Researcher: The target is a polymerase nucleotidyl transferase domain-containing protein from Nautiliaceae, possibly just one domain: MSIKDEVLRYIKENKNRFEKEYGIKKIYLFGSVARGEDNENSDIDLMVEFDTDKNITIFELMMFEEEMKNKFGRKVDVATKDMLKPIVYNYVQKDLLNVK

The starting binder is a nanobody: QVQLVESGGGLVQPGGSLRLSCAASGFTSSIFIYAWFRQAPGKEREGVSWLYASKGLTTYVDSVKDRFTISRHNANNTVYLQMNMLKPEDTAIYYCAASTRVEGPYNPDGYDYWGQGTQVTVSS

Predicted complex (target, then binder):
């Protein structure tokens, strides 16, 4: 099973818990892993949308990053939707894979 | 429990440069984003530049892209705004702001911590 498939499966299996524990409503995979162009040193790039009814802080984002890093044993970069607006100007946004 | 103090404003001729400083103190490890906002006389406070503290990403309003640079020096907890090629329309009070929240960073209402403001005047 590819790292892409492992990441998508883990997110799908835990989506309700991620919402309850971190306030995450949606998670998208992007970057080299999403494109199938990864190697063993590639970061896992995720974009998240938080529940806007709550004042979610940097601590929830940091805890989610740490869980994913521990699960997959490599660097996980988590960005919010707003952070990706700066990245879109300079990066490839077309790779976003929605995970439900 | 975060305090922000700006400095570096002043009078400058068109085409000139200024560097604003925002010294942050208190529980700064909780800050998700730093921002510079500005308010010209008779106008609403508008966003200028943003720095995501943990990721180091920066963004700018279109009117200042390529002229302004936001940066942060972790050792002294200071956020800077380097302003080059200044124009008369850049005249305003400039405010440093910070937020712990991960959404709504482009609107002033999303910020809990504000500096006192520093005046920048660009005139010939």
């Amino acid at each position: 099973m590819s790292i892409k498939d492992e990441v998508l499966r883990y997110i799908k299996e835990n989506k309700n818990r991620f919402e309850k524990e971190y306030g995450i409503k949606k998670i998208y995979l992007f970057g080299s892993v999403a494109r199938g162009e990864d190697n063993e040193n590639s970061d896992i790039d995720l974009m998240v949308e938080f529940d806007t009814d709550k004042n979610i802080t940097i601590f929830e984002l940091m805890m989610f990053e740490e869980e994913m890093k521990n699960k997959f044993g490599r660097k996980v970069d988590v960005a919010t939707k707003d952070m990706l607006k700066p990245i879109v100007y300079n990066y490839v946004q077309k790779d976003l894979l929605n995970v439900k | 429990q975060v305090q922000l103090v700006e400095s570096g404003g002043g009078l400058v001729q068109p085409g000139g440069s200024l560097r604003l400083s925002c010294a942050a103190s208190g529980f700064t490890s909780s800050i998700f984003i730093y921002a510079w906002f500005r308010q010209a006389p008779g106008k609403e406070r508008e966003g200028v530049s943003w720095l995501y503290a943990s990721k180091g990403l920066t963004t700018y309003v279109d009117s200042v892209k390529d002229r302004f640079t936001i940066s942060r020096h972790n050792a002294n907890n200071t956020v800077y705004l380097q302003m080059n090629m200044l124009k008369p329309e850049d005249t305003a009070i400039y405010y440093c702001a910070a937020s712990t929240r991960v959404e709504g960073p482009y609107n002033p209402d999303g910020y809990d911590y504000w500096g006192q403001g520093t005046q920048v005047t660009v005139s010939s």

How does it sit?

Modeller: All structures and outcomes here are computed predictions, not assay results. Numbering runs sequentially along each chain, without an antibody scheme. The binder's CDR3 lies along a target loop, with Val102 and Thr100 making backbone hydrogen bonds to Ile56 and Ile58. The binder's Phe32, Tyr52 and Leu57 gather around target Met83, while its Lys55 forms salt bridges with target Glu65 and Asp77. Each variant is compared with the reference, the best design so far.

Researcher: What does Ser30Thr + Thr59Pro do?

Modeller: It comes out ahead in the prediction and becomes the reference. In CDR1, Ser30 only grazes target Ile58, whereas threonine rests against it. In CDR2, position 59 just brushes target Pro86 either way. Threonine's extra methyl plausibly suits the hydrophobic Ile58, though neither substitution is tested alone.

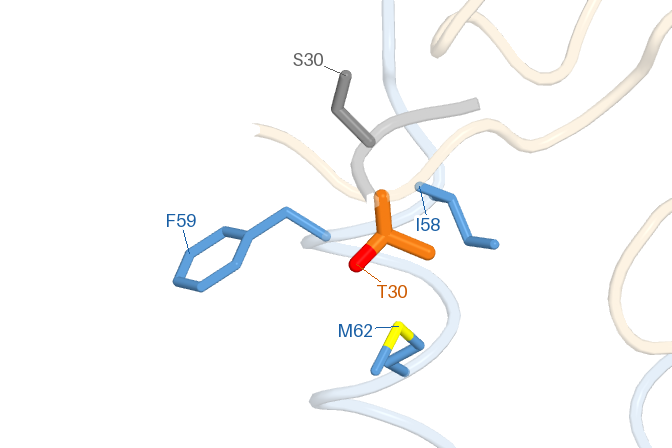
Ser30Thr beside target Ile58, Phe59 and Met62, with the old side chain gray, the new one orange and target residues blue. In every panel, a dashed line is a polar contact in that particular model; the discussion ignores those that don't recur across predictions.

Researcher: And Ser54Asp + Leu57Asp, both in CDR2?

Modeller: The calculation strongly disfavors it and gives no reliable placement. In the reference, Ser54 skims target Ile58 and Leu57 leans on target Met83. Carboxylates are probably poor partners for those nonpolar side chains.

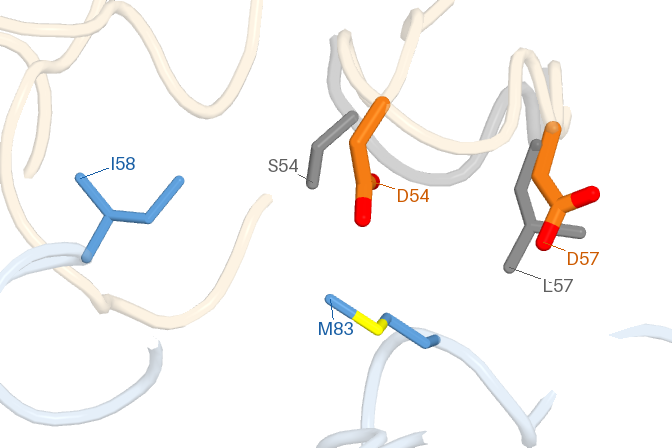
Ser54Asp + Leu57Asp overlaid on the reference pose, near target Ile58 and Met83.

Researcher: How about Val102Ile + Glu103Ile in CDR3?

Modeller: It ranks far lower. Ile102 keeps valine's backbone bond and its contacts with target Phe50, Ile56, Thr57, Ile58 and Leu61. Ile103, however, loses glutamate's hydrogen bond to the target's Phe50 backbone and its contact with Phe50 and Thr52. The binder's Thr100 and Tyr106 also lose their hydrogen bonds, although Ser54 moves against target Ile58. I infer that a loosened CDR3 outweighs any relief from removing a negative charge near target Asp82.

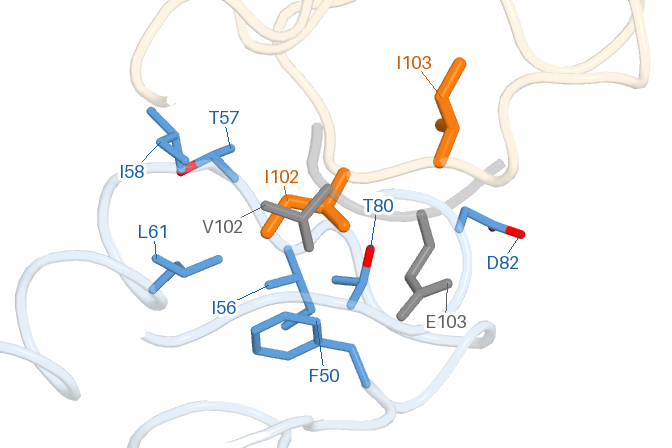
Val102Ile + Glu103Ile among target Phe50, Ile56, Ile58, Leu61 and Asp82.

Researcher: What happens with Ser54Gln + Val102Phe?

Modeller: It is expected to be a much weaker binder, with no dependable pose. Ser54 has little contact to lose, but Val102 nestles among target Phe50, Ile56 and Leu61, where an aromatic ring may not fit.

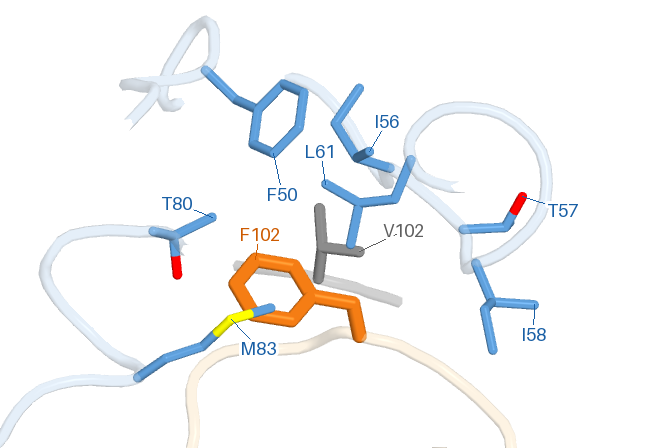
Val102Phe with target Phe50, Ile56, Ile58 and Leu61.

Researcher: And Arg101Gly + Val102Leu?

Modeller: That falls far behind in the prediction, and its placement is uncertain. Glycine removes the side chain lying against target Asn55 and makes the loop more flexible. Leucine stays hydrophobic but branches differently from valine. Either could unsettle the backbone pairing with the target.

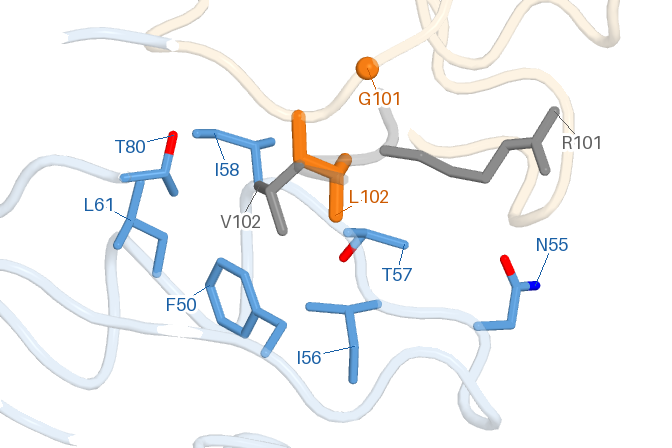
Arg101Gly + Val102Leu near target Phe50, Asn55, Ile56 and Leu61.

Researcher: Where does Lys55Arg + Glu103Arg land?

Modeller: Far lower in the ranking, without a trustworthy pose. Besides its salt bridges, Lys55 hydrogen-bonds to the target's Val78 backbone, and arginine keeps the charge but may not match that geometry. The other substitution removes the glutamate that bonds to target Phe50.

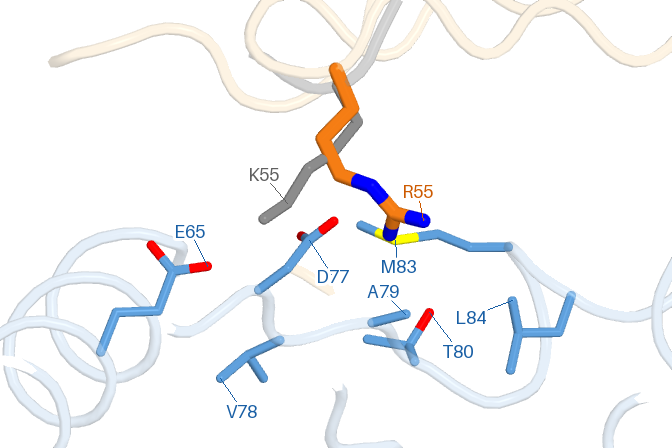
Lys55Arg overlaid on the reference pose, near target Glu65, Asp77 and Val78.

Researcher: What about Lys55Leu + Leu57Ile?

Modeller: The pair is predicted to weaken binding greatly, and no clear arrangement emerges. Leucine cannot form lysine's salt bridges with target Glu65 and Asp77. That seems a likelier cost than reshaping position 57 beside target Met83.

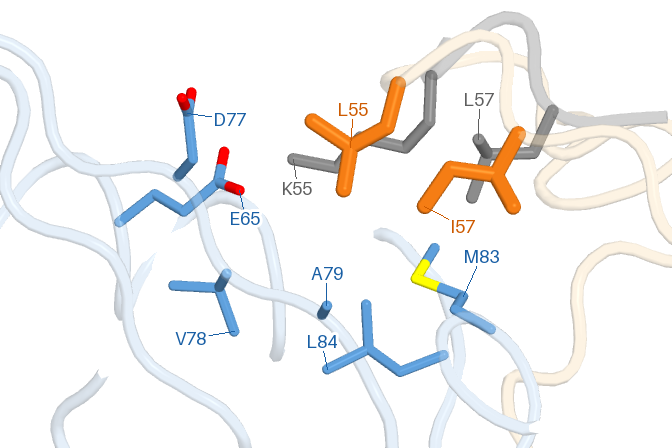
Lys55Leu + Leu57Ile with target Glu65, Asp77 and Met83.

Researcher: How does Phe32Leu + Thr100Ile fare?

Modeller: It is heavily disfavored by the calculation, with its position unresolved. In CDR1, Phe32 spans target Ile58 and Met83, which the smaller leucine may not manage. Thr100 touches target Thr57 and bonds to Ile58 through its backbone, which isoleucine could in principle also do.

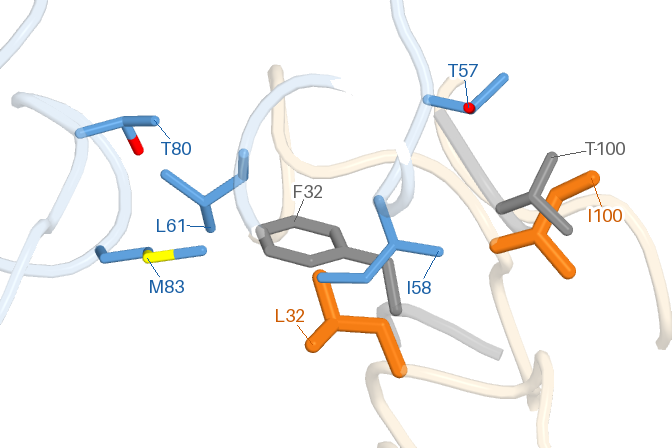
Phe32Leu + Thr100Ile near target Thr57, Ile58 and Met83.

Researcher: And Ser54Ile + Glu103Lys?

Modeller: This ranks far lower and cannot be placed with confidence. Isoleucine near target Ile58 and lysine near target Asp82 both sound complementary. But lysine cannot accept a hydrogen bond from the Phe50 backbone as glutamate can, which may matter more.

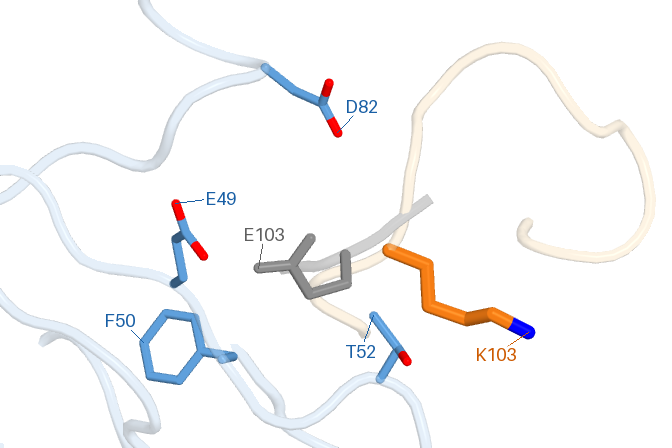
Glu103Lys with target Glu49, Phe50, Thr52 and Asp82.

Researcher: What does Glu103Ile + Tyr106Ala give?

Modeller: A much weaker expected binder, with no settled pose. In CDR3, Tyr106 lies against target Asp82 and hydrogen-bonds to its backbone. With Glu103 also replaced, the loop presumably loses its side-chain anchors to both Asp82 and Phe50.

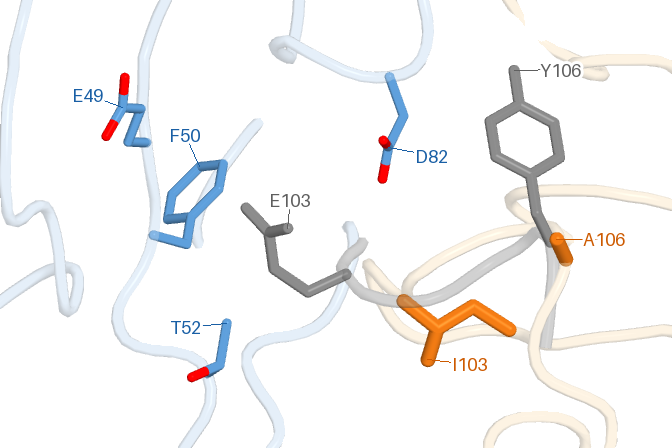
Glu103Ile + Tyr106Ala overlaid on the reference pose, near target Phe50, Thr52 and Asp82.

Researcher: And Ile31Val + Tyr106Phe?

Modeller: It comes out far behind in the prediction, with no credible placement. Ile31 in CDR1 hardly meets target Ile58. Phenylalanine keeps the ring at 106 but lacks the hydroxyl, suggesting that the bond to target Asp82 matters, though the valine could contribute.

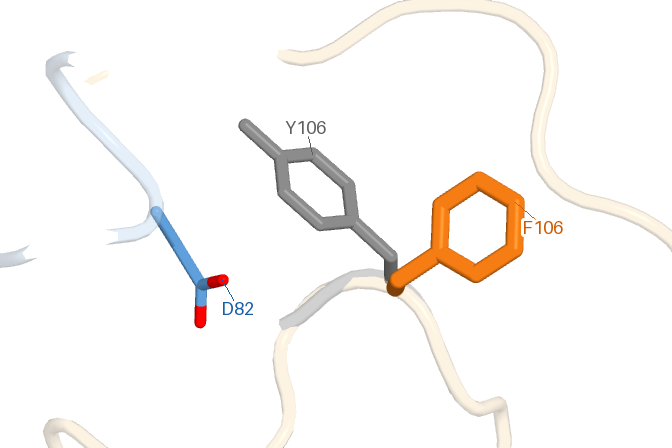
Tyr106Phe overlaid on the reference pose, beside target Asp82.

Researcher: How about Val102Gly + Tyr106Leu?

Modeller: The calculation disfavors it sharply and leaves the pose in doubt. Glycine has nothing to put into valine's hydrophobic site, and leucine's side chain cannot hydrogen-bond to target Asp82.

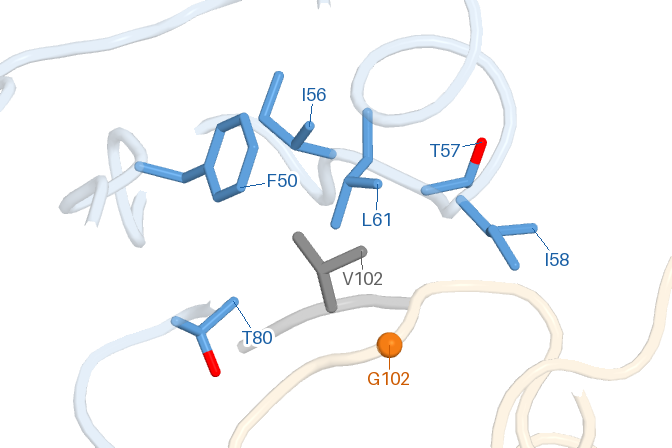
Val102Gly overlaid on the reference pose, among target Phe50, Ile56 and Leu61.

Researcher: What of Arg101Ile + Glu103Val?

Modeller: It ranks much lower, with no reliable fit. Arg101 meets target Asn55, and Glu103 meets target Thr52 and the Phe50 backbone. These polar surroundings probably offer little to nonpolar replacements.

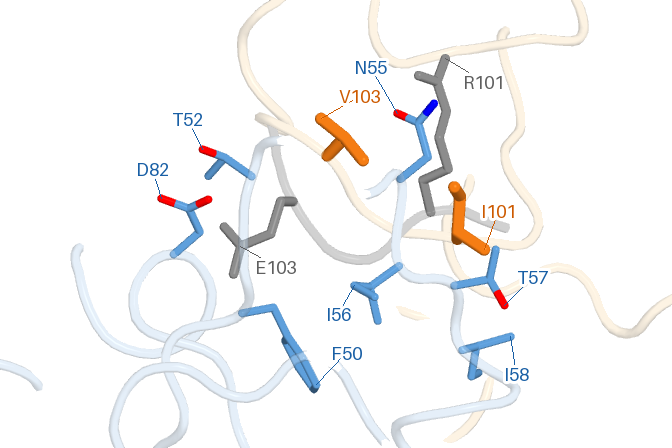
Arg101Ile + Glu103Val overlaid on the reference pose, near target Phe50, Thr52 and Asn55.

Researcher: And Lys55Arg + Val102Gly?

Modeller: Binding is predicted to weaken greatly, and the orientation is unclear. This alters the charged anchor at target Asp77 and strips the side chain beside target Leu61. Both substitutions appear only in pairs, so I cannot apportion the loss.

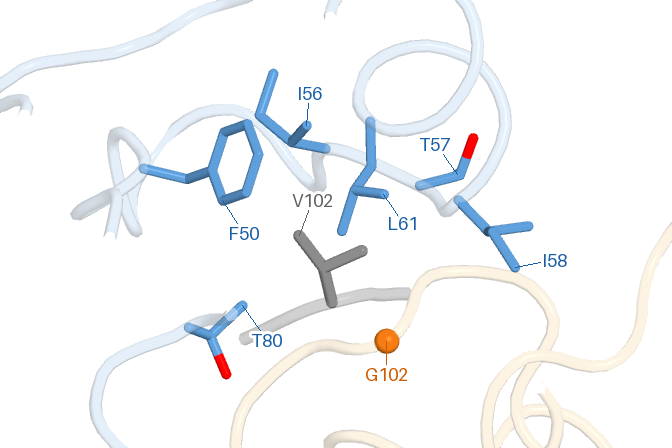
Val102Gly overlaid on the reference pose, near target Ile56, Ile58 and Leu61.

Researcher: What happens with Val102Thr + Tyr106Met?

Modeller: It trails far behind in the prediction, without a convincing pose. Threonine resembles valine in shape but would bring a hydroxyl into a mostly nonpolar site. Methionine lacks the ring and hydroxyl that tyrosine presents to target Asp82.

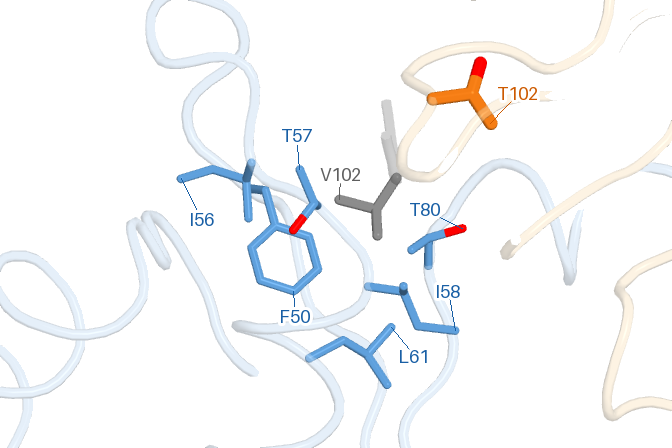
Val102Thr overlaid on the reference pose, among target Phe50, Ile56 and Leu61.

Researcher: And Phe32Met + Glu103Leu?

Modeller: Expect a much weaker binder, whose placement stays uncertain. A flexible chain replaces the flat ring against target Ile58 and Met83, and leucine cannot make glutamate's bond to target Phe50. Both changes could cost.

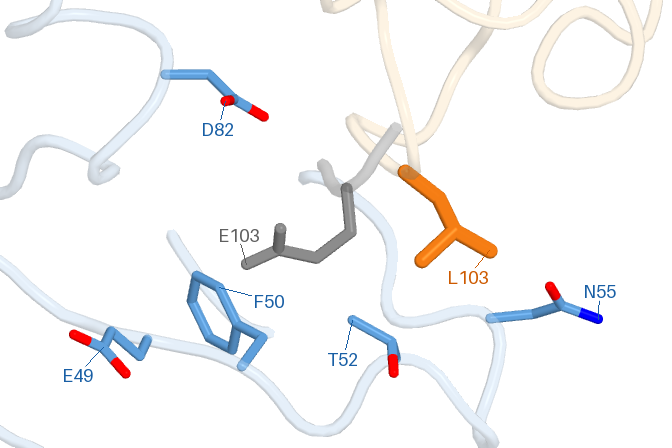
Glu103Leu overlaid on the reference pose, near target Phe50, Thr52 and Asp82.

Researcher: How does Ser54Arg + Thr100Tyr fare?

Modeller: It is favored by the calculation and becomes the reference. Where serine only skims target Ile58, arginine lies along Ile58 and Met62 and forms a salt bridge with Glu65. Tyr100 keeps threonine's contact with target Thr57 and backbone bond to Ile58. Arginine's long stem and positive tip plausibly suit this nonpolar patch with an acidic edge, but tyrosine may share the credit.

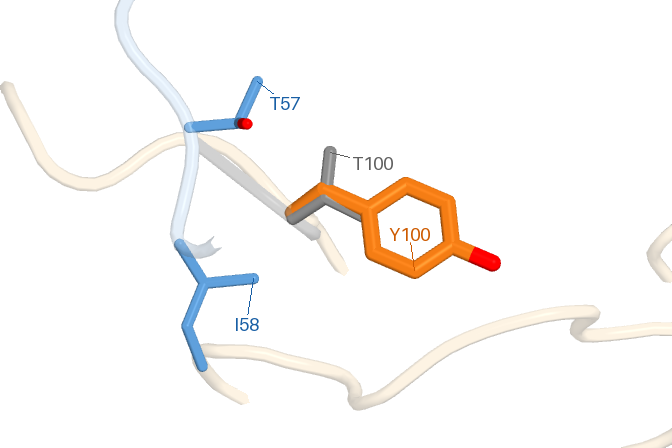
Thr100Tyr beside target Thr57 and Ile58.

Researcher: Which design is best overall?

Modeller: The one carrying Ser30Thr + Ser54Arg + Thr59Pro + Thr100Tyr. It ranks far higher than the start, with moderate confidence in its predicted interface: QVQLVESGGGLVQPGGSLRLSCAASGFTSTIFIYAWFRQAPGKEREGVSWLYARKGLTPYVDSVKDRFTISRHNANNTVYLQMNMLKPEDTAIYYCAASYRVEGPYNPDGYDYWGQGTQVTVSS

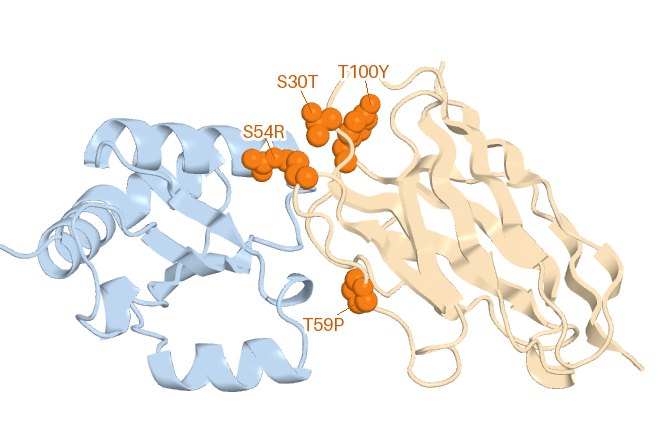
The final complex, with the target pale blue, the binder pale orange and the side chains that differ from the start as orange spheres.

Researcher: So what does this target want from a binder?

Modeller: The predictions favor a CDR3 whose backbone pairs with target Ile56 and Ile58. On the binder, they favor compact, hydrophobic Val102, flanked by Arg101 reaching target Asn55 and Glu103 bonding to target Phe50, with Tyr106 offering its hydroxyl to target Asp82. Position 100 accommodates threonine or tyrosine.

Around target Ile58 and Met83, they favor the nonpolar surfaces of binder Thr30, Phe32, Tyr52 and Leu57. The acidic edge suits positive side chains: in the final design, binder Arg54 pairs with target Glu65, and binder Lys55 with target Asp77.

They argue against acidic residues at binder positions 54 and 57, and against replacing Lys55, Val102, Glu103 or Tyr106, even with close relatives. Since every variant changes two residues, those individual preferences remain inferences.